Q: The target is a bacterial glycosyltransferase family 2 protein: MTEQHPLVSIVIPCYNHAQFVQETIQSVIDQDYENIELIIIDDGSKDNSVEVIQEMIPACEERFVRFEFRYRPNKGLCATLNEALEWCEGEYFSPIASDDILISHKTRKQVCL

The starting antibody Fv, numbered sequentially along each chain, is: VH: EVQLVESGGGLVKPGGSLKLSCTASGFTFSKRQMSWVRQTPEKRLEWVAFISPSSSEIYYPDTVKGRFTISRDNAENTLYLQMSSLKSEDTAIYYCARGGYSPFQYWGLGTTLTVSS VL: DIQMTQSPSSLSASLGGRVTITCKASQDIEKYLAWYQHKPGKGPRLLIHYASLLGPGIPSRFSGSGSGRDYSFSISNLEPEDVATYYCLQLGSDPSFGAGTKLELK

Structure prediction before any mutation:
Amino acid sequence: MTEQHPLVSIVIPCYNHAQFVQETIQSVIDQDYENIELIIIDDGSKDNSVEVIQEMIPACEERFVRFEFRYRPNKGLCATLNEALEWCEGEYFSPIASDDILISHKTRKQVCL
Amino acid sequence: EVQLVESGGGLVKPGGSLKLSCTASGFTFSKRQMSWVRQTPEKRLEWVAFISPSSSEIYYPDTVKGRFTISRDNAENTLYLQMSSLKSEDTAIYYCARGGYSPFQYWGLGTTLTVSS
Amino acid sequence: DIQMTQSPSSLSASLGGRVTITCKASQDIEKYLAWYQHKPGKGPRLLIHYASLLGPGIPSRFSGSGSGRDYSFSISNLEPEDVATYYCLQLGSDPSFGAGTKLELK
């Protein structure tokens, strides 16, 4: 069972990163910190970002205490982060670019700070 | 499981008012975007209103803007649609809908409004 | 305002057969298109989203395709439970639905 650790909200805004976003999502799945919720918002990608994110949904639903994927026409990064923040319930908020990769202990270290 | 139950429909004369309710269960209501969609007697589906989780974003089509007000009570897991200045063309089955992969992923069974003299 | 032209308005087809329904948007909707099944006395059911992606729990005999302004939806191996009205929905801007296609079995 999960220890009594604060909930961390991780947010992936995505725009035109079909080549990278699966690795980004996998790096969040691979965090050694367990109590994570994840929201991914595709902000109007023109490439195959939505399709490749869809492929990861089963793994995300298994790994995270709460998970959501949304897609819609482009509104910009600030609007996307504000939309995600409204969804988040965690004590900590951690946005990650859809072409970035977290090392496995990064979430645990952020909580301890 | 997601459940949405609409209520409050009935018969109203033109120019009248009515408030619909939708009670939600099986998900965290306060964190979900909600909408109203209606089906006319001609079997057309029409989006009617949208509300964000905190009520900070609210949208309507021009056909109902100024006459309909969407609202929510997150403590009671309830979505509302206050309708005023009702017209015969507002006669429809009204559904509440919760977003997911699509803004209208889960739907209730609907409640019927009839606007007739 | 994006207008959706859905064709045909009605269909009659045999069990085990295949049907195709189309929707054409008045402008490019960039695959922001969904397909719904609606039966009397029930709420609509999401079948396809993002033009081609299956909704949760939807069997693969339902399929969708298209891009730009032109979209298609197909049902293969028709079953009695498929008797319903089908709607496309565009989400490229303020939501709007096609007029619907009533499917009947012969």
């Amino acid at each position: 069972m999960t220890e009594q650790h604060p909930l961390v909200s991780i947010v992936i805004p995505c725009y035109n990163h079909a080549q990278f976003v699966q690795e980004t999502i996998q790096s969040v799945i691979d965090q050694d910190y367990e109590n994570i919720e994840l929201i991914i918002i595709d902000d109007g990608s023109k490439d195959n970002s939505v399709e490749v994110i869809q492929e990861m949904i089963p793994a995300c639903e298994e790994r995270f205490v709460r998970f959501e994927f949304r897609y819609r026409p482009n509104k910009g990064l600030c609007a996307t982060l504000n939309e995600a923040l409204e969804w988040c319930e965690g004590e900590y908020f951690s946005p990650i670019a859809s072409d970035d990769i977290l090392i496995s202990h990064k979430t645990r270290k952020q909580v301890c700070l | 499981e997601v459940q949405l139950v609409e209520s409050g429909g009935g018969l109203v004369k033109p120019g009248g008012s009515l408030k619909l309710s939708c009670t939600a269960s099986g998900f965290t209501f306060s964190k979900r975007q909600m909408s109203w969609v209606r089906q006319t007697p001609e079997k057309r589906l029409e989006w009617v209103a949208f509300i964000s989780p905190s009520s900070s974003e609210i949208y309507y089509p021009d056909t109902v803007k100024g006459r309909f007000t969407i609202s929510r009570d997150n403590a009671e897991n309830t979505l509302y649609l206050q309708m005023s200045s009702l017209k015969s063309e507002d006669t429809a089955i009204y559904y509440c809908a919760r977003g997911g992969y699509s803004p209208f992923q889960y739907w209730g069974l609907g409640t019927t409004l009839t606007v007739s003299s | 305002d994006i207008q959706m032209t859905q064709s045909p308005s009605s269909l009659s087809a045999s069990l085990g057969g295949r049907v195709t329904i189309t929707c054409k948007a008045s402008q490019d909707i960039e695959k922001y298109l969904a397909w719904y099944q609606h039966k009397p006395g029930k709420g609509p059911r999401l079948l396809i989203h993002y033009a081609s992606l299956l909704g949760p729990g939807i069997p693969s005999r339902f399929s969708g395709s298209g891009s730009g302004r032109d979209y298609s939806f197909s049902i293969s191996n028709l079953e009695p439970e498929d008797v319903a009205t089908y709607y496309c929905l565009q989400l490229g801007s303020d939501p709007s639905f096609g007029a619907g296609t009533k499917l009947e079995l012969k």

A: All structures and binding effects discussed here are computed rather than measured.

Q: Does heavy-chain S52I with light-chain H49W reduce affinity? S52 has no steady contact, while framework residue H49 packs against and hydrogen-bonds to target Y71.

A: Yes, predicted affinity falls sharply. No reliable pose emerges. Tryptophan may crowd Y71, though either mutation could be responsible.

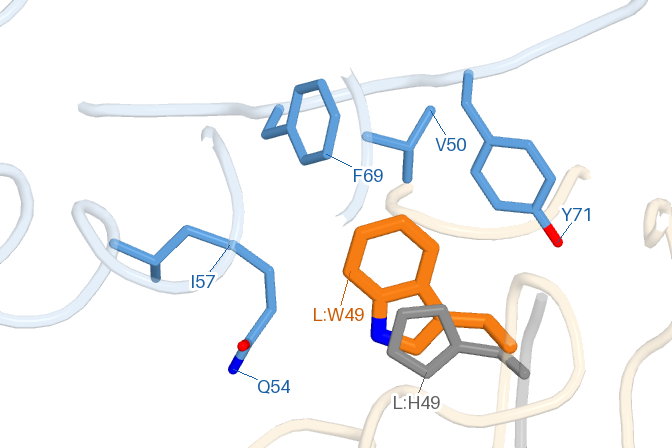
Light-chain H49W near target Q54 and Y71, with the old side chain gray, the new one orange and target residues blue. Throughout, dashed lines are the polar contacts of just the one model drawn; the text follows the consensus of the predictions, so the two can differ.

Q: Heavy-chain K31R with light-chain Y50I: good idea or bad? K31, in CDR-H1, touches target W87, E89 and the C88 backbone. Y50, in CDR-L2, contacts target V50, E51 and Y71.

A: Bad idea; modelled binding drops steeply. The pose becomes uncertain. Arginine keeps the charge, so I suspect the loss of tyrosine's broad ring.

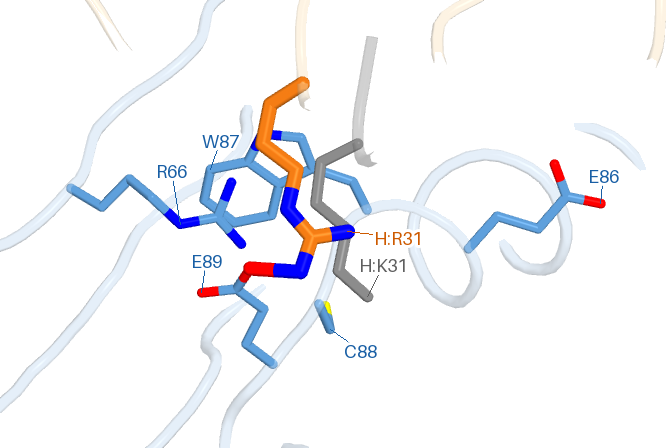
Heavy-chain K31R near target W87, C88 and E89.

Q: Is heavy-chain K31I with light-chain G92Y an improvement? K31 lies against target W87 and E89, and G92, in CDR-L3, grazes target P73.

A: Yes, a predicted improvement, and the new running best. I31 rests on W87, while Y92 still only grazes P73. These contacts don't explain the gain.

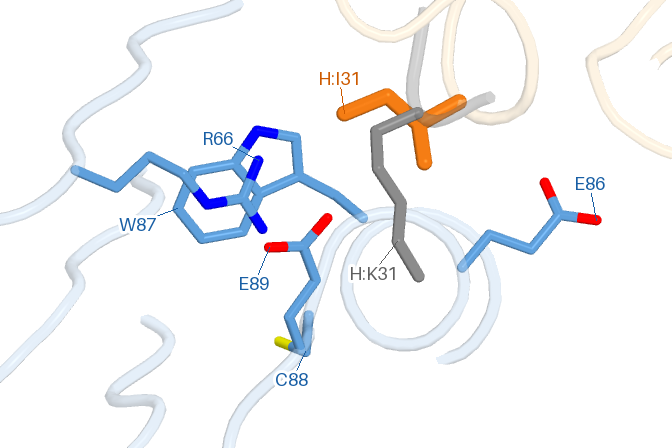
Heavy-chain K31I near target W87 and E89.

Q: Rank heavy-chain I31L/R32Y against the running best. I31 touches target W87, and R32 forms a salt bridge with target E68.

A: They look equivalent in the predictions, so the running best stays. L31 reaches W87 and E89, and Y32 hydrogen-bonds to E68, which may not need a charged partner.

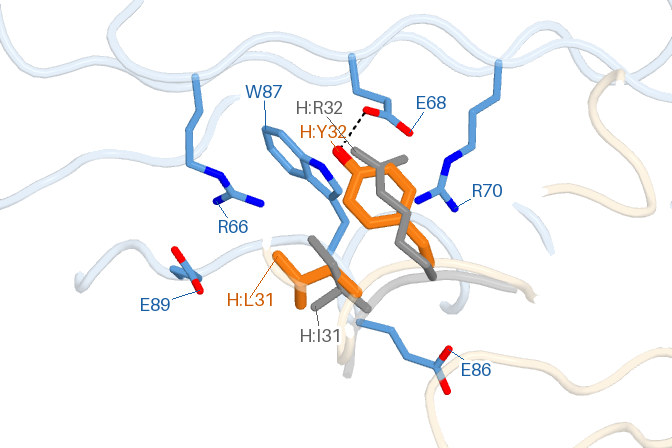
Heavy-chain I31L/R32Y near target E68, W87 and E89.

Q: If we make heavy-chain E57L with light-chain L91V, do we lose affinity? E57, in CDR-H2, forms a salt bridge with target K75; L91 brushes target P73.

A: Yes, computed affinity falls greatly. No dependable pose remains. Leucine cannot pair with lysine's charge, a plausible but unisolated cause.

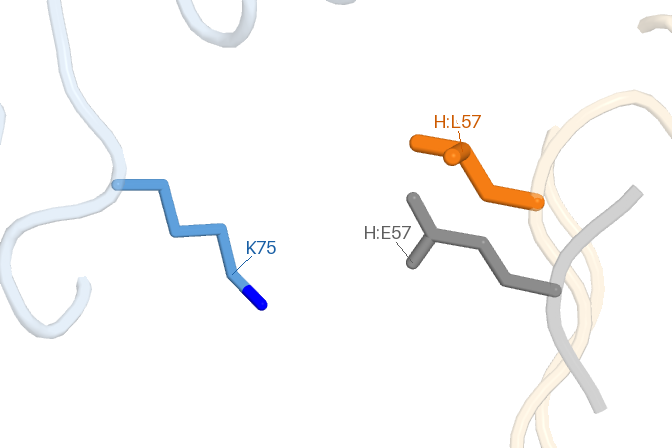
Heavy-chain E57L near target K75.

Q: Does heavy-chain R32Q/S102Q reduce affinity? R32 pairs with target E68, and S102, in CDR-H3, has no lasting contact.

A: No, it raises predicted affinity and becomes the running best. Q32 hydrogen-bonds to E68, while Q102 lies against target R70 and bonds to the Y71 backbone. Longer reach along this strand may help, though the mutations share the credit.

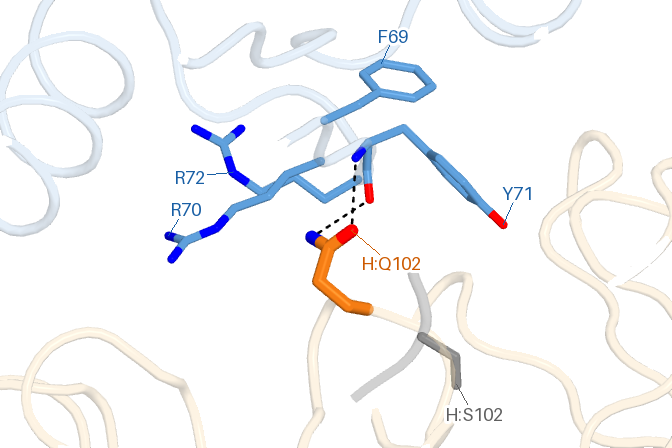
Heavy-chain S102Q near target R70 and Y71.

Q: Is light-chain L53Y/L54F a good idea? In CDR-L2, L53 rests on the target's helical Q54, which L54 only skims.

A: No, modelled binding drops. Y53 still meets Q54, F54 makes no steady contact, and heavy-chain hydrogen bonds to target E68 and R70 disappear. The rings may nudge the antibody out of position.

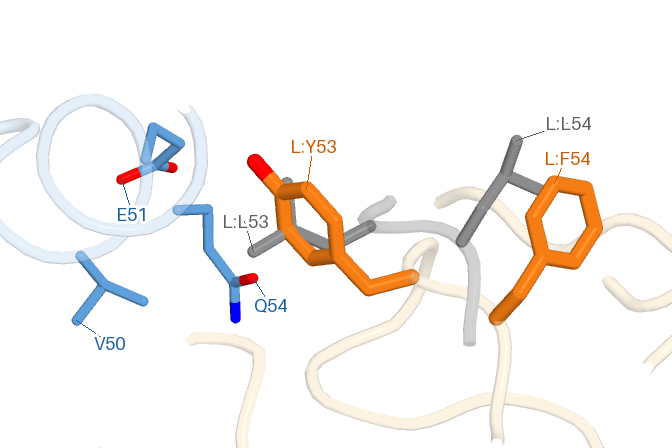
Light-chain L53Y/L54F near target E51 and Q54.

Q: Does light-chain Y32T/L54Q improve on the running best? Y32, in CDR-L1, covers target Y71, R72 and P73 and bonds to the R72 backbone. L54 skims target Q54.

A: No, it's a large predicted step backward. T32 loses those contacts, while position 54 remains marginal. Threonine is probably too short to replace the ring.

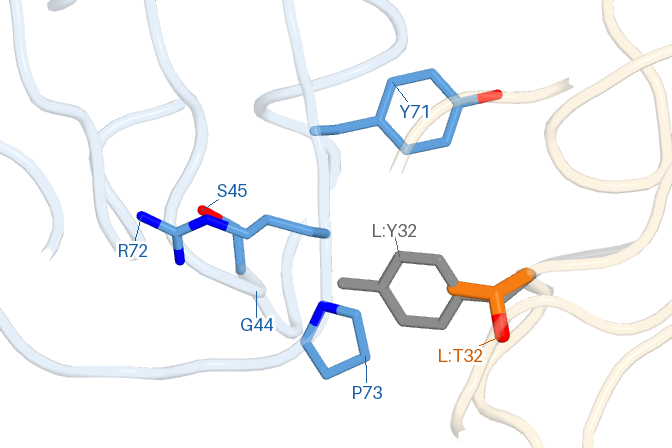
Light-chain Y32T near target Y71, R72 and P73.

Q: Which binds more strongly, heavy-chain T28Q with light-chain L53I or the running best? T28, in CDR-H1, grazes target E89; L53 touches target Q54.

A: Neither, by prediction, so nothing carries forward. I53 keeps the packing, and Q28 hydrogen-bonds to target R66 and E89. Such bonds may merely replace bonds to water.

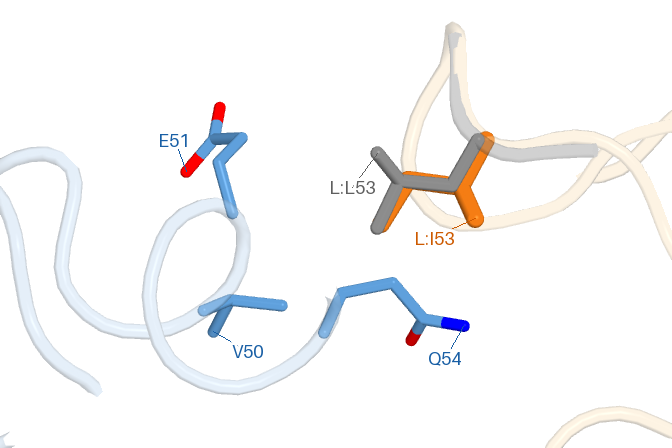
Light-chain L53I near target Q54.

Q: Do we lose affinity with heavy-chain E57D and light-chain L53S? E57 pairs with target K75, and L53 sits against target Q54.

A: Yes, expected affinity falls. D57 keeps the salt bridge, and S53 trades packing for a hydrogen bond to Q54. Lost nonpolar surface or the shorter acid could be the cost.

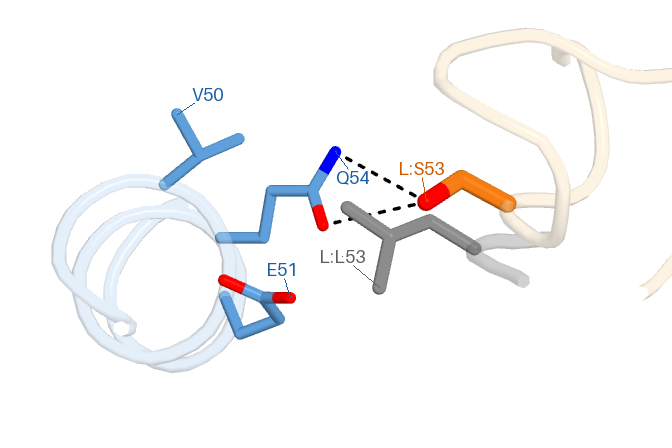
Light-chain L53S near target Q54.

Q: Does heavy-chain T28R/I31K reduce affinity? T28 brushes target E89, while I31 touches target W87 and bonds through its backbone to R70.

A: No, computed affinity rises, giving a new running best. R28 forms a salt bridge with E89, despite nearby positive R66. The restored K31 packs against W87 and E89 and bonds to the E86 backbone. Long, positive side chains seem to suit this acidic patch.

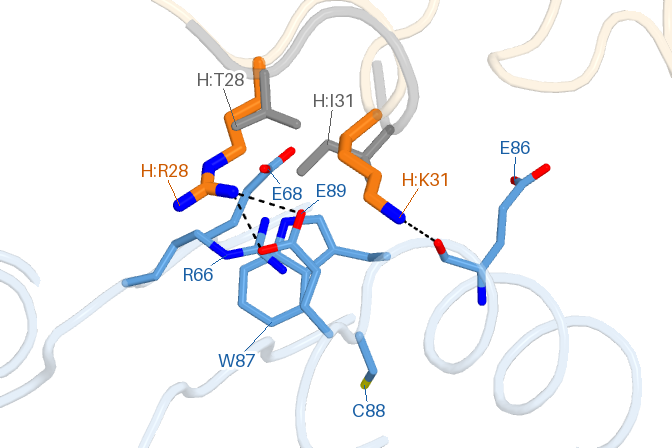
Heavy-chain T28R/I31K near target R66, E86, W87 and E89.

Q: Heavy-chain Q32R with light-chain D94T: good or bad for binding? Q32 hydrogen-bonds to target E68; D94, in CDR-L3, has no steady partner.

A: Bad; predicted binding drops. R32 regains its salt bridge, and T94 stays uninvolved. Neutral glutamine may sit better near target R70, but D94T could matter indirectly.

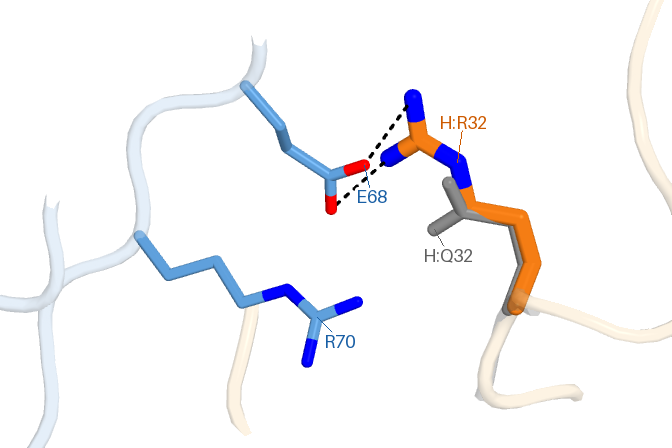
Heavy-chain Q32R near target E68 and R70.

Q: Is light-chain H49D/L91I an improvement? H49 packs against and bonds to target Y71, and L91 grazes target P73.

A: No, a modelled step backward. Both positions keep their contacts, but heavy-chain Q102 and P103 and light-chain Y32 lose theirs with Y71. The arrangement around that residue seems disturbed.

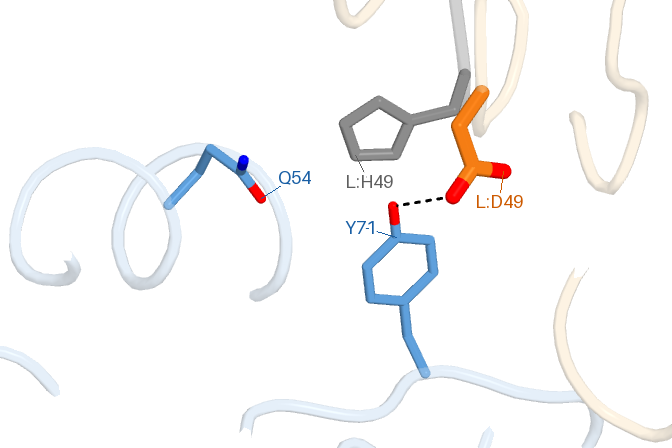
Light-chain H49D near target Q54 and Y71.

Q: How does heavy-chain R28Y/E57G rank against the running best? R28 forms a salt bridge with target E89, and E57 with target K75.

A: The running best is predicted to bind more strongly. Y28 still touches target R66 and E89, but both salt bridges vanish, which likely explains the decline.

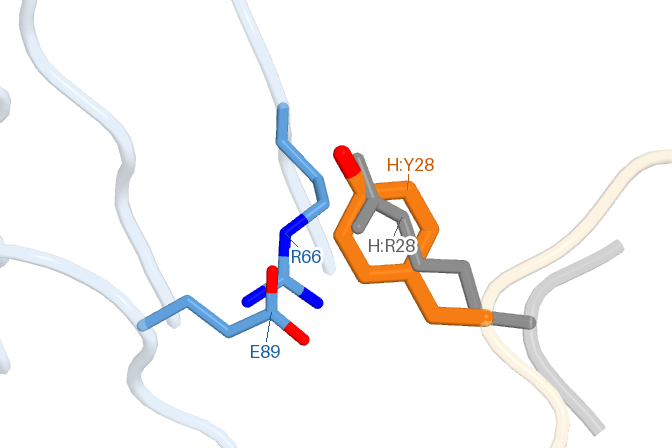
Heavy-chain R28Y near target R66 and E89.

Q: If we make heavy-chain P103E with light-chain Y32W, do we lose affinity? P103 rests on target Y71; Y32 spans target Y71 to P73 and bonds to the R72 backbone.

A: Yes, predicted affinity falls sharply. E103 swaps packing for a hydrogen bond to Y71. W32 additionally reaches target G44 but loses the backbone bond. Tyrosine's hydroxyl, proline's rigidity or both may be missed.

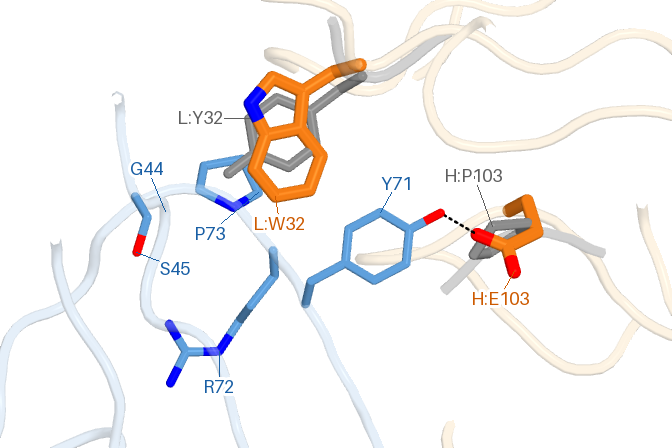
Light-chain Y32W and heavy-chain P103E near target G44, Y71, R72 and P73.

Q: Does heavy-chain Q102N with light-chain L54I reduce affinity? Q102 contacts target R70 and the Y71 backbone; L54 skims target Q54.

A: No, computed affinity holds, and the running best stays. N102 still packs against R70 without the backbone bond, suggesting that bond is dispensable. I54 makes no steady contact.

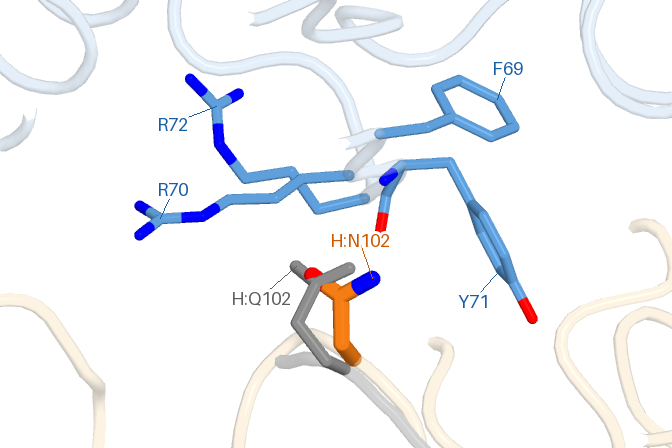
Heavy-chain Q102N near target R70 and Y71.

Q: Which design is best overall?

A: The one carrying heavy-chain T28R/R32Q/S102Q and light-chain G92Y. It is predicted to bind far better than the start, with a confidently modelled interface. Its sequence is: VH: EVQLVESGGGLVKPGGSLKLSCTASGFRFSKQQMSWVRQTPEKRLEWVAFISPSSSEIYYPDTVKGRFTISRDNAENTLYLQMSSLKSEDTAIYYCARGGYQPFQYWGLGTTLTVSS VL: DIQMTQSPSSLSASLGGRVTITCKASQDIEKYLAWYQHKPGKGPRLLIHYASLLGPGIPSRFSGSGSGRDYSFSISNLEPEDVATYYCLQLYSDPSFGAGTKLELK

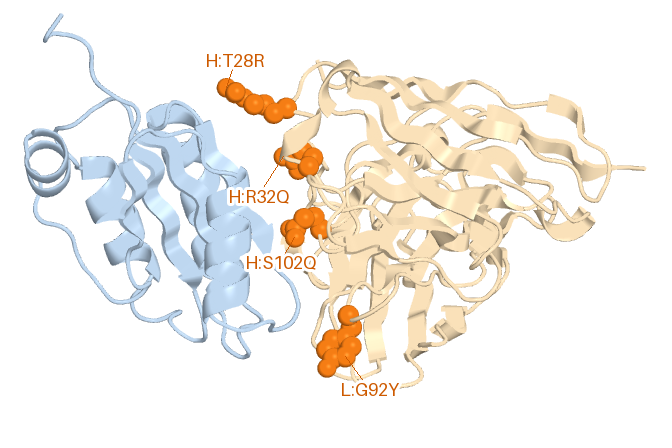
The final complex, with the target pale blue, the binder pale orange and side chains that differ from the start as orange spheres.

Q: What does this target want from a binder?

A: The predictions favor enclosing target Y71 and the adjoining loop with rings: light-chain Y32, H49 and Y50, plus heavy-chain P103. On the heavy chain, they favor positive R28 and K31 near target W87 and E89, glutamate at 57 for target K75, glutamine at 32 for target E68, and an amide at 102 against target R70. Light-chain 53 suits leucine or isoleucine against target Q54.

They disfavor replacing the rings around Y71, removing the charge pairs at target K75 and E89, and putting aromatics at light-chain 53 and 54 together. Extra hydrogen bonds need not help, and because mutations come in pairs, each single-position preference remains an inference.